# Exploring substitutions in a nanobody against uroporphyrin-III C-methyltransferase

The target is uroporphyrin-III C-methyltransferase: MIQVKRIYDSVTEDDGYRVLIDRLWPRGFSKEDAKVDLWMKEIAPSTELRKWFHHDPDKWMEFQQRYKDELVNKKELIDQLLKLEKEKKVITLLFSAKDREKNQAMVLIEVLRDKV

The starting nanobody, numbered sequentially rather than by an antibody scheme: EVQLVESGGGLVQPGGSLRLSCAASGFTFGDYDMSWVRQAPGKGLEWVATIDDDDITTYYVDSVKGRFTISRDNAKKSLYLQMNSLRAEDTAVYYCARIAGVILSPPMSVDISHRGQGTLVTVSS

Backbone model:
Amino acid sequence: MIQVKRIYDSVTEDDGYRVLIDRLWPRGFSKEDAKVDLWMKEIAPSTELRKWFHHDPDKWMEFQQRYKDELVNKKELIDQLLKLEKEKKVITLLFSAKDREKNQAMVLIEVLRDKV
Amino acid sequence: EVQLVESGGGLVQPGGSLRLSCAASGFTFGDYDMSWVRQAPGKGLEWVATIDDDDITTYYVDSVKGRFTISRDNAKKSLYLQMNSLRAEDTAVYYCARIAGVILSPPMSVDISHRGQGTLVTVSS
């Protein structure tokens, strides 16, 4: 099972293996308090794409396509997340963005669910 | 193709210094966190240091803090490790590594996507 959760939400045992997919460490969290198991910065959108998007809802459709294009070149990381799901049974993709629907985690989980 | 080529290893006395270099090619170097890892004779890989892709944020294993300095030059696509106050336990093959992520569950480590062939550092009298 792969699920998505905002990192500022409460940690639960149902989260399983917790994977942060932001390029930057979230503000206001120590590494000890965040309970992140793996910080996979390389799977996050490129710095250029992140800065261009800047959480602008008007750019959401184009952001989705550009991030999917970047993920085509990150097959090793995609395969690692799918392997972690099999081993851990539950993985939770963590994001810090305020918009729970228009963020990189929603794109990544769509890609993971469509992959074999 | 991702290539990482380490250099600068050699024989040095305890208390001495070495500077390791890594030449990177086949990927956008400035987009990736980079690490040094090492393998002592008869042992597994040990994480040594990591440097962030876009600034000077660095992390070190406790045994090298204050003695080793990781740095990078994104324009030259190069990673460096300045090793000072070397000890016999620092003897290892040192690998330049592009990482997929940082493992924060203890003990802290890195998830390696690619590494080079390594450069041997021997610290002996």
């Amino acid at each position: 099972m792969i699920q998505v959760k905002r990192i500022y939400d409460s940690v639960t045992e149902d989260d399983g293996y917790r994977v942060l997919i932001d390029r930057l460490w979230p503000r206001g969290f120590s590494k000890e308090d965040a309970k992140v198991d793996l910080w996979m910065k390389e799977i996050a959108p490129s710095t250029e794409l992140r800065k261009w998007f800047h959480h602008d809802p008007d750019k959401w459709m184009e952001f989705q396509q550009r991030y999917k294009d970047e993920l085509v070149n990150k097959k090793e990381l995609i395969d690692q997340l799918l392997k972690l799901e099999k081993e851990k049974k539950v993985i939770t993709l963590l994001f810090s963005a305020k918009d729970r629907e228009k963020n990189q985690a929603m794109v990544l989980i769509e890609v993971l669910r469509d992959k074999v | 193709e991702v290539q990482l080529v380490e250099s600068g290893g050699g024989l040095v006395q305890p208390g001495g210094s070495l500077r390791l270099s890594c030449a990177a090619s086949g990927f956008t170097f400035g987009d990736y966190d980079m690490s040094w890892v090492r393998q002592a004779p008869g042992k597994g890989l040990e994480w040594v240091a990591t440097i962030d892709d876009d600034d000077i944020t660095t992390y070190y294993v406790d045994s090298v803090k204050g003695r080793f300095t990781i740095s990078r030059d994104n324009a030259k696509k190069s990673l460096y490790l300045q090793m000072n106050s070397l000890r016999a336990e620092d003897t290892a093959v040192y690998y330049c590594a592009r990482i997929a992520g940082v493992i924060l569950s203890p003990p802290m480590s890195v998830d390696i996507s690619h590494r080079g062939q390594g450069t041997l550092v021997t610290v002996s009298s």

All structures and binding outcomes here are computed predictions, not laboratory measurements.

## 1. V102I+L104I

Q: With V102I+L104I in the binder's CDR3 loop, is binding to the target tightened or loosened?

A: Seemingly neither, according to the prediction, so the starting sequence remains the working design. Both positions keep their backbone hydrogen bonds, 102 to target Trp39 and 104 to target Asp37. Like the leucine, Ile104 rests against target Trp25, Lys31 and Val36.

Elsewhere, binder Arg98 gains a salt bridge to target Glu76, while binder Asp31 and Ser105 lose backbone hydrogen bonds to target Arg23 and Asp37, respectively. These changes may offset one another.

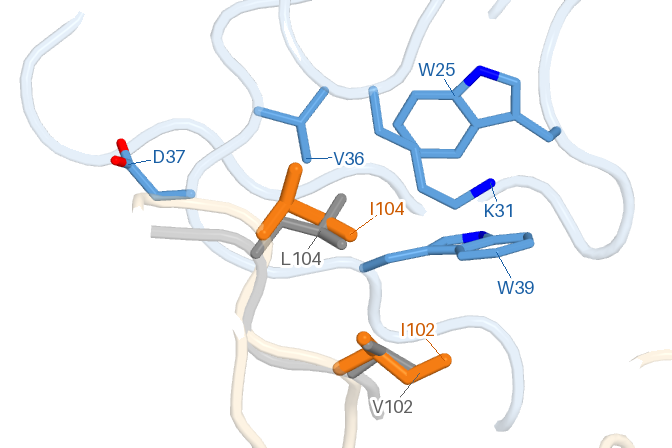
V102I+L104I beside target Trp25, Lys31, Val36, Asp37 and Trp39, with old side chains gray, new ones orange and target residues blue. Here and below, any dashes link polar atoms that lie close in one sampled model; the description keeps to bonds found in a majority of the models.

## 2. S113K

Q: How would S113K, in CDR3, change the interaction with the target?

A: It is predicted to weaken it, and the serine stays. Binder Ser113 has no consistent contact with the target, and the lysine candidate cannot be placed reliably, so the contacts offer no explanation.

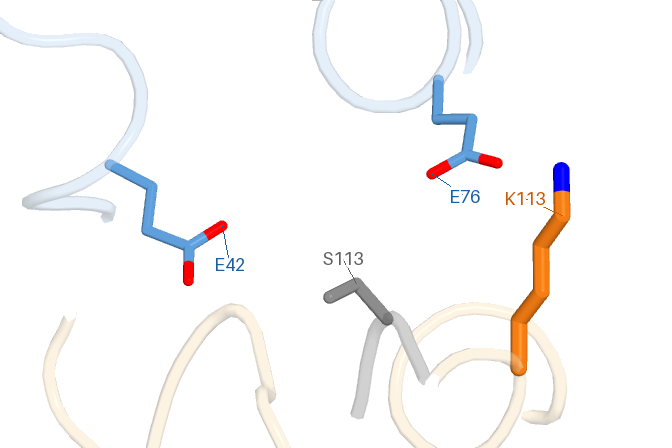
S113K, overlaid on the working design's pose, with target Glu42 and Glu76.

## 3. A100L

Q: True or false: with A100L in CDR3, the binder no longer binds as well as the working design.

A: False; it is predicted to bind better, and A100L is carried forward. Binder Ala100 only grazes target residues Trp39 through Glu42, Leu77 and Gln80. Leucine settles against the helical Leu77 and Gln80, probably filling space that a methyl group leaves open.

Binder Arg98 also gains a salt bridge to target Glu76. On the other side of the ledger, binder Asp53 comes near the like-charged target Glu42, binder Tyr32 loses its contact with that glutamate, and binder Asp31 loses its hydrogen bond to target Arg23.

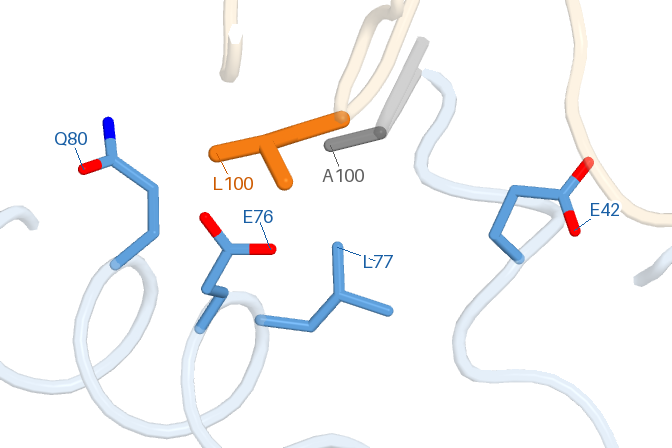
A100L with target Glu42, Glu76, Leu77 and Gln80.

## 4. D53E

Q: Suppose D53E were introduced into CDR2. What would happen to binding?

A: Little change is predicted, and the working design keeps Asp53. Either acid forms a salt bridge with target Arg23 while lying close to target Glu42. An extra methylene apparently leaves the balance of attraction and repulsion much as it is.

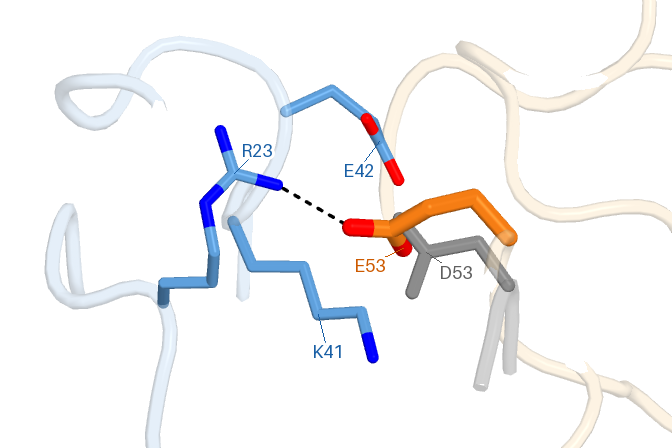
D53E with target Arg23, Lys41 and Glu42.

## 5. I103L

Q: Verdict on I103L, in CDR3?

A: Strongly detrimental to predicted binding, so Ile103 stays. The isoleucine only brushes target Asp37 and Leu38, yet its isomer yields no dependable model of the complex. Such light contacts do not explain the loss. Perhaps isoleucine's branch next to the backbone helps shape the loop.

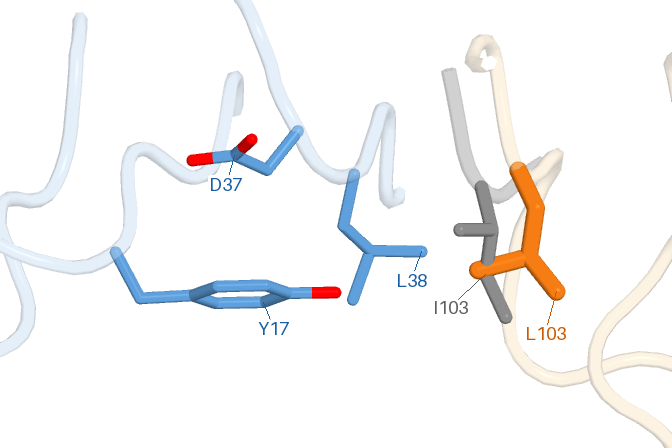
I103L with target Tyr17, Asp37 and Leu38.

## 6. D111I

Q: With D111I in CDR3, is binding tightened or loosened?

A: Tightened, by the look of the prediction, and D111I joins the working design. Binder Asp111 lies against target Gln80 and hydrogen-bonds to it. Isoleucine gives up the bond but keeps the contact and also reaches target Leu38. Covering that nonpolar side chain seems to be worth more than the polar interaction.

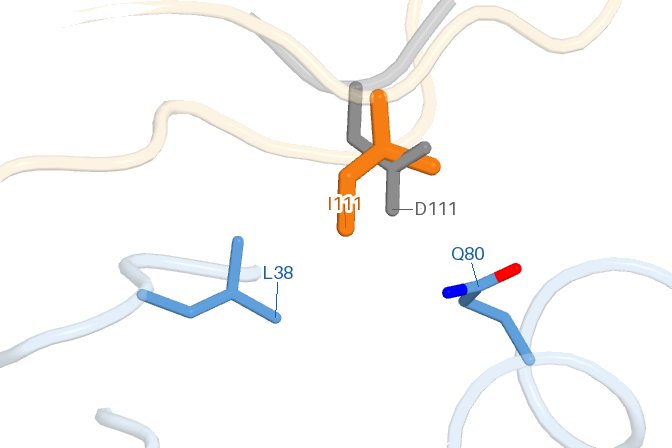
D111I with target Leu38 and Gln80.

## 7. S105I

Q: How would S105I, in CDR3, change the interaction?

A: It is expected to weaken it greatly, so Ser105 is retained. The serine sits against target Asp37, and their backbones share a hydrogen bond. Isoleucine still touches Asp37, but the bond disappears. A bulkier side chain may keep the two backbones from lining up.

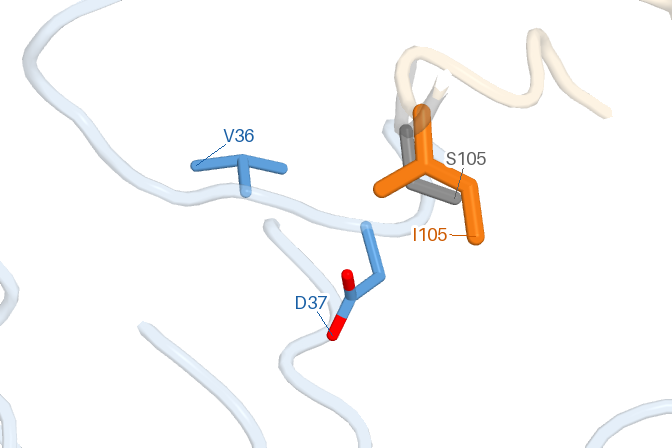
S105I with target Val36 and Asp37.

## 8. I111F

Q: True or false: with I111F in CDR3, the binder no longer holds the target as well as the working design.

A: True, it is predicted to bind less well, and Ile111 stays. Phenylalanine keeps the contact with target Leu38 but exchanges target Gln80 for Leu84. Being hydrophobic is apparently not enough here, and the compact isoleucine may fit between Leu38 and Gln80 better than a flat ring.

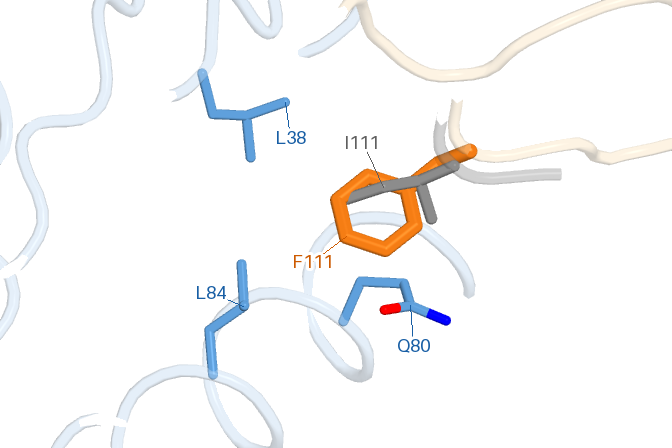
I111F with target Leu38, Gln80 and Leu84.

## 9. L104I

Q: Suppose L104I were introduced into CDR3 on its own. What would happen to binding?

A: Probably very little, the prediction says, so Leu104 remains. Isoleucine preserves the backbone hydrogen bond to target Asp37 and the contact with Val36, while trading target Trp25 for Lys31 and Trp39. The two isomers seem to cover this patch differently but about equally well.

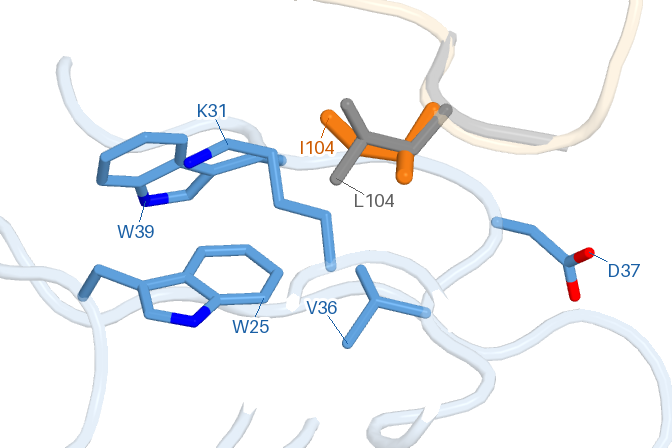
L104I with target Trp25, Lys31, Val36, Asp37 and Trp39.

## 10. V102L

Q: Verdict on V102L, in CDR3?

A: Beneficial to predicted binding, and the working design takes it up. Valine and leucine make the same backbone hydrogen bond with target Trp39, so the contacts do not account for the gain. Leucine's longer reach or different backbone preferences might suit this stretch of the loop.

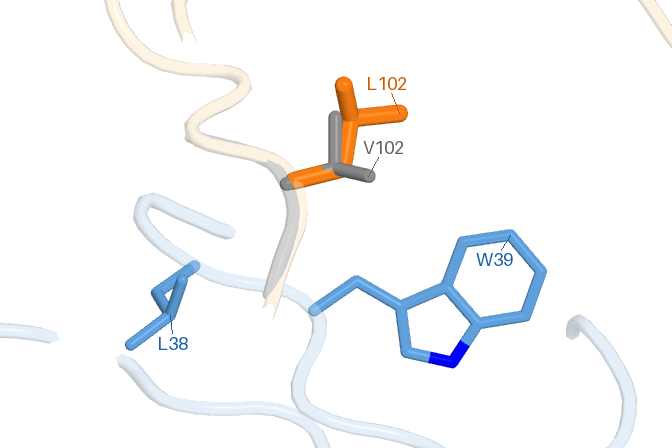
V102L with target Leu38 and Trp39.

## 11. L104F

Q: With L104F in CDR3, is binding tightened or loosened?

A: Loosened a great deal, as modelled, and Leu104 stays. The leucine lies against target Trp25 and Val36 and hydrogen-bonds to the backbone of Asp37. Phenylalanine keeps all of this and adds target Lys31 and Trp39. Touching more residues need not mean fitting better: the ring may crowd a site that accommodates leucine or isoleucine.

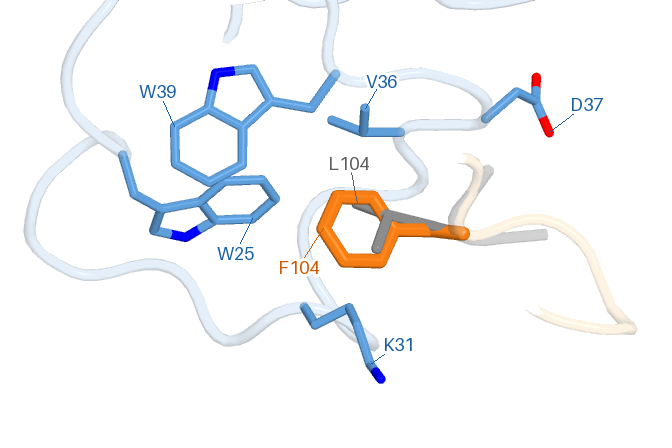
L104F with target Trp25, Lys31, Val36, Asp37 and Trp39.

## 12. L104I+S109R

Q: How would L104I+S109R, both in CDR3, change the interaction?

A: The pair is predicted to weaken it sharply, and neither substitution is kept. Binder Ile104 again trades target Trp25 for Lys31 and Trp39, while position 109 makes no lasting contact as either residue. Binder Ser105 loses both its backbone hydrogen bond and its packing with target Asp37.

Since L104I alone is neutral in candidate 9, suspicion falls on the arginine or the combination. However, S109R is not tested alone, and the binder now also carries Leu102.

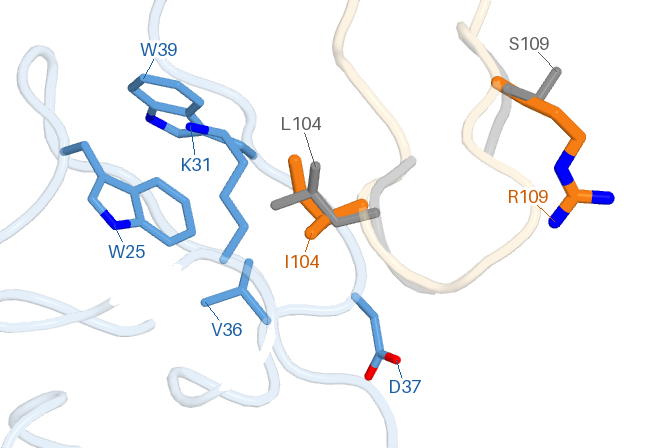
L104I+S109R with target Trp25, Lys31, Val36, Asp37 and Trp39.

## 13. I103W

Q: True or false: with I103W in CDR3, the binder no longer binds as well as the working design.

A: True, its predicted binding is far weaker, so Ile103 remains. Where isoleucine skims target Tyr17, Asp37 and Leu38, tryptophan presses against all three and Leu84. Meanwhile, binder Leu100 loses contact with target Gln80, and binder Ser105 loses its backbone bond to Asp37. The large ring may make room for itself at its neighbors' expense.

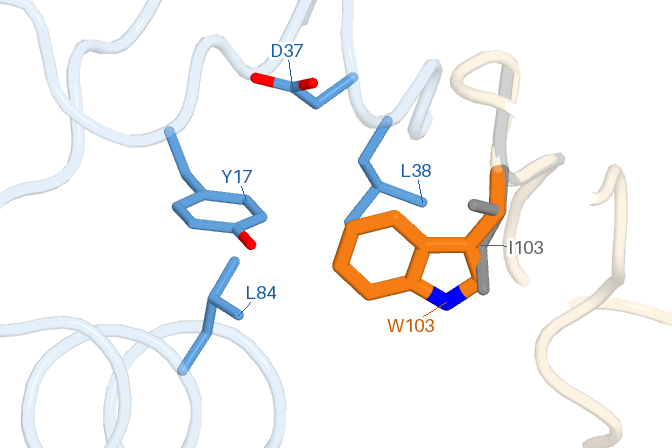
I103W with target Tyr17, Asp37, Leu38 and Leu84.

## 14. I103R

Q: Suppose I103R were introduced at the same position. What would happen to binding?

A: It is expected to weaken severely, and the candidate is set aside. Like isoleucine, arginine makes only glancing contact with target Tyr17, Asp37 and Leu38. Binder Ser105 exchanges its packing and backbone-to-backbone bond with Asp37 for a different hydrogen bond to that residue. With leucine, tryptophan and arginine all faring poorly, the loop probably depends on isoleucine's particular shape.

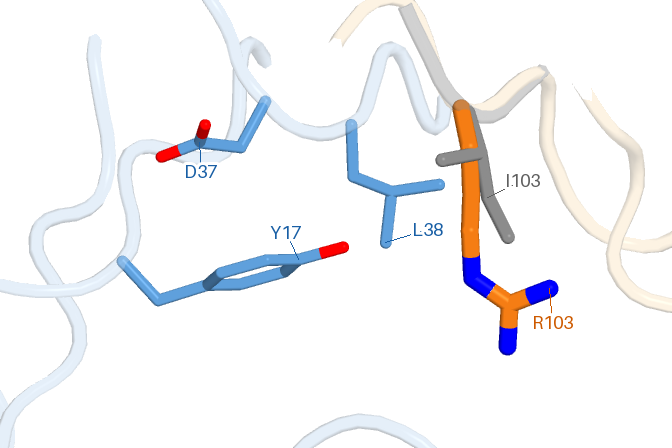
I103R with target Tyr17, Asp37 and Leu38.

## 15. D55G+L100M

Q: Verdict on D55G+L100M, in CDR2 and CDR3 respectively?

A: Beneficial, as computed, and both enter the working design. Binder position 55 has no consistent target contact before or after, and Met100 lies against target Glu76, Leu77 and Gln80, just as Leu100 does by this stage. Flexible methionine may fit the helix more closely, or glycine may help by easing a turn or removing a charge. Neither substitution can be credited alone.

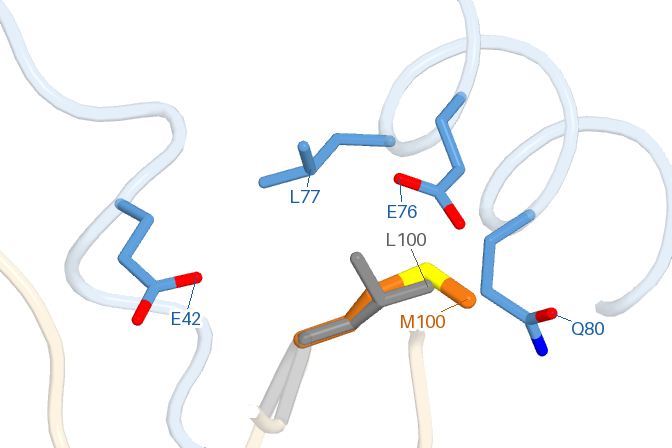
L100M with target Glu42, Glu76, Leu77 and Gln80.

## 16. Y59P+S105N

Q: With Y59P+S105N, in CDR2 and CDR3 respectively, is binding tightened or loosened?

A: Greatly loosened, going by the prediction, so neither is adopted. Proline gives up binder Tyr59's contact with target Lys31. Binder Asn105 still touches and hydrogen-bonds to target Asp37, but no longer backbone to backbone. Binder Asp33 gains packing against target Lys41, while binder Tyr32 loses the contact with target Glu42 that it has in the working design. Either substitution could be responsible, and proline may also distort the binder's own backbone.

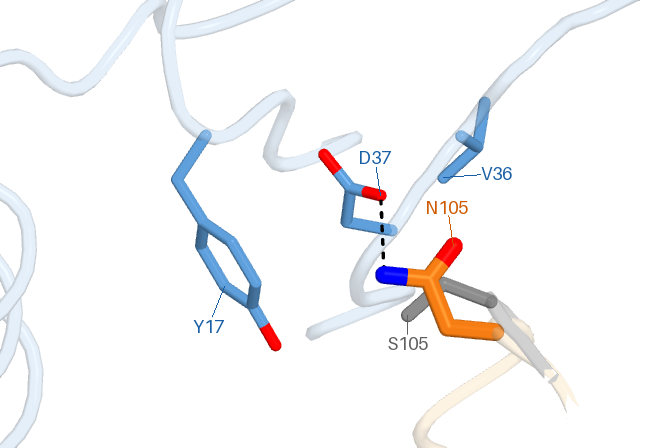
S105N with target Tyr17, Val36 and Asp37.

## 17. I99N+L102D

Q: How would I99N+L102D, both in CDR3, change the interaction?

A: It would become much weaker, by the prediction, and the working design is unchanged. Binder position 99 still only grazes target Glu42, and Asp102 retains the backbone bond to target Trp39. Binder Leu104 gains contact with Trp39, while binder Tyr59 loses target Lys31. These shifts hardly explain so large a loss. Placing polar groups where water has limited access may be costly, but the two effects cannot be separated.

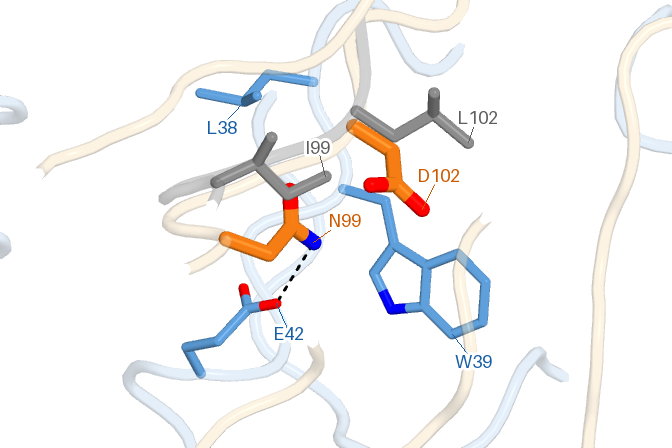
I99N+L102D with target Leu38, Trp39 and Glu42.

## The best design and what the target favors

The best design is candidate 15, which differs from the start by D55G+A100M+V102L+D111I. It is predicted to bind far better than the start, with a confidently modelled interface.

Its sequence is: EVQLVESGGGLVQPGGSLRLSCAASGFTFGDYDMSWVRQAPGKGLEWVATIDDDGITTYYVDSVKGRFTISRDNAKKSLYLQMNSLRAEDTAVYYCARIMGLILSPPMSVIISHRGQGTLVTVSS

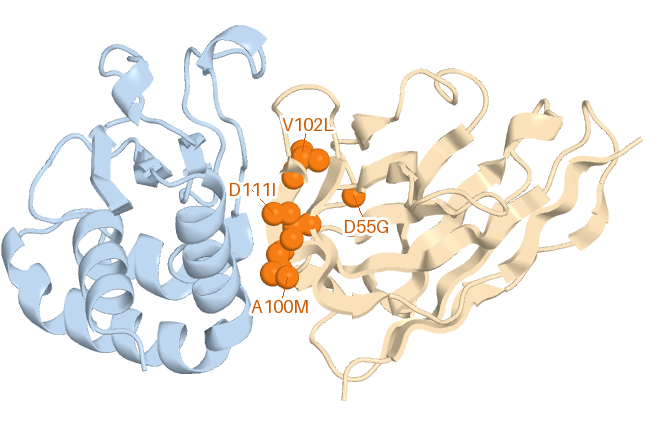
The whole final complex, with the target pale blue, the binder pale orange and side chains that differ from the start as orange spheres.

The predictions favor a CDR3 that pairs its backbone with the target's, through binder Leu102 to target Trp39 and binder Leu104 and Ser105 to target Asp37. Along this stretch they prefer leucine at 102, isoleucine at 103, leucine or isoleucine at 104, and the small serine at 105.

Nearby, they favor nonpolar side chains of moderate size: leucine or methionine at 100 against the target helix at Glu76, Leu77 and Gln80, and isoleucine at 111 against target Leu38 and Gln80. The other loops add salt bridges from binder Asp33 and Asp53 to target Lys41 and Arg23, and a backbone hydrogen bond from binder Asp31 to Arg23. Binder Tyr32 and Tyr59 rest against target Glu42 and Lys31, although most of these outer contacts are not tested individually.

The predictions argue against aromatic rings at binder positions 103, 104 and 111, larger residues at 105, lysine at 113, and making 99 and 102 polar together. They also suggest protecting Ser105's backbone bond, whose loss accompanies several large declines, though candidate 1 tolerates it. Overall, they favor side chains that add nonpolar contact while leaving the backbone pairing in place.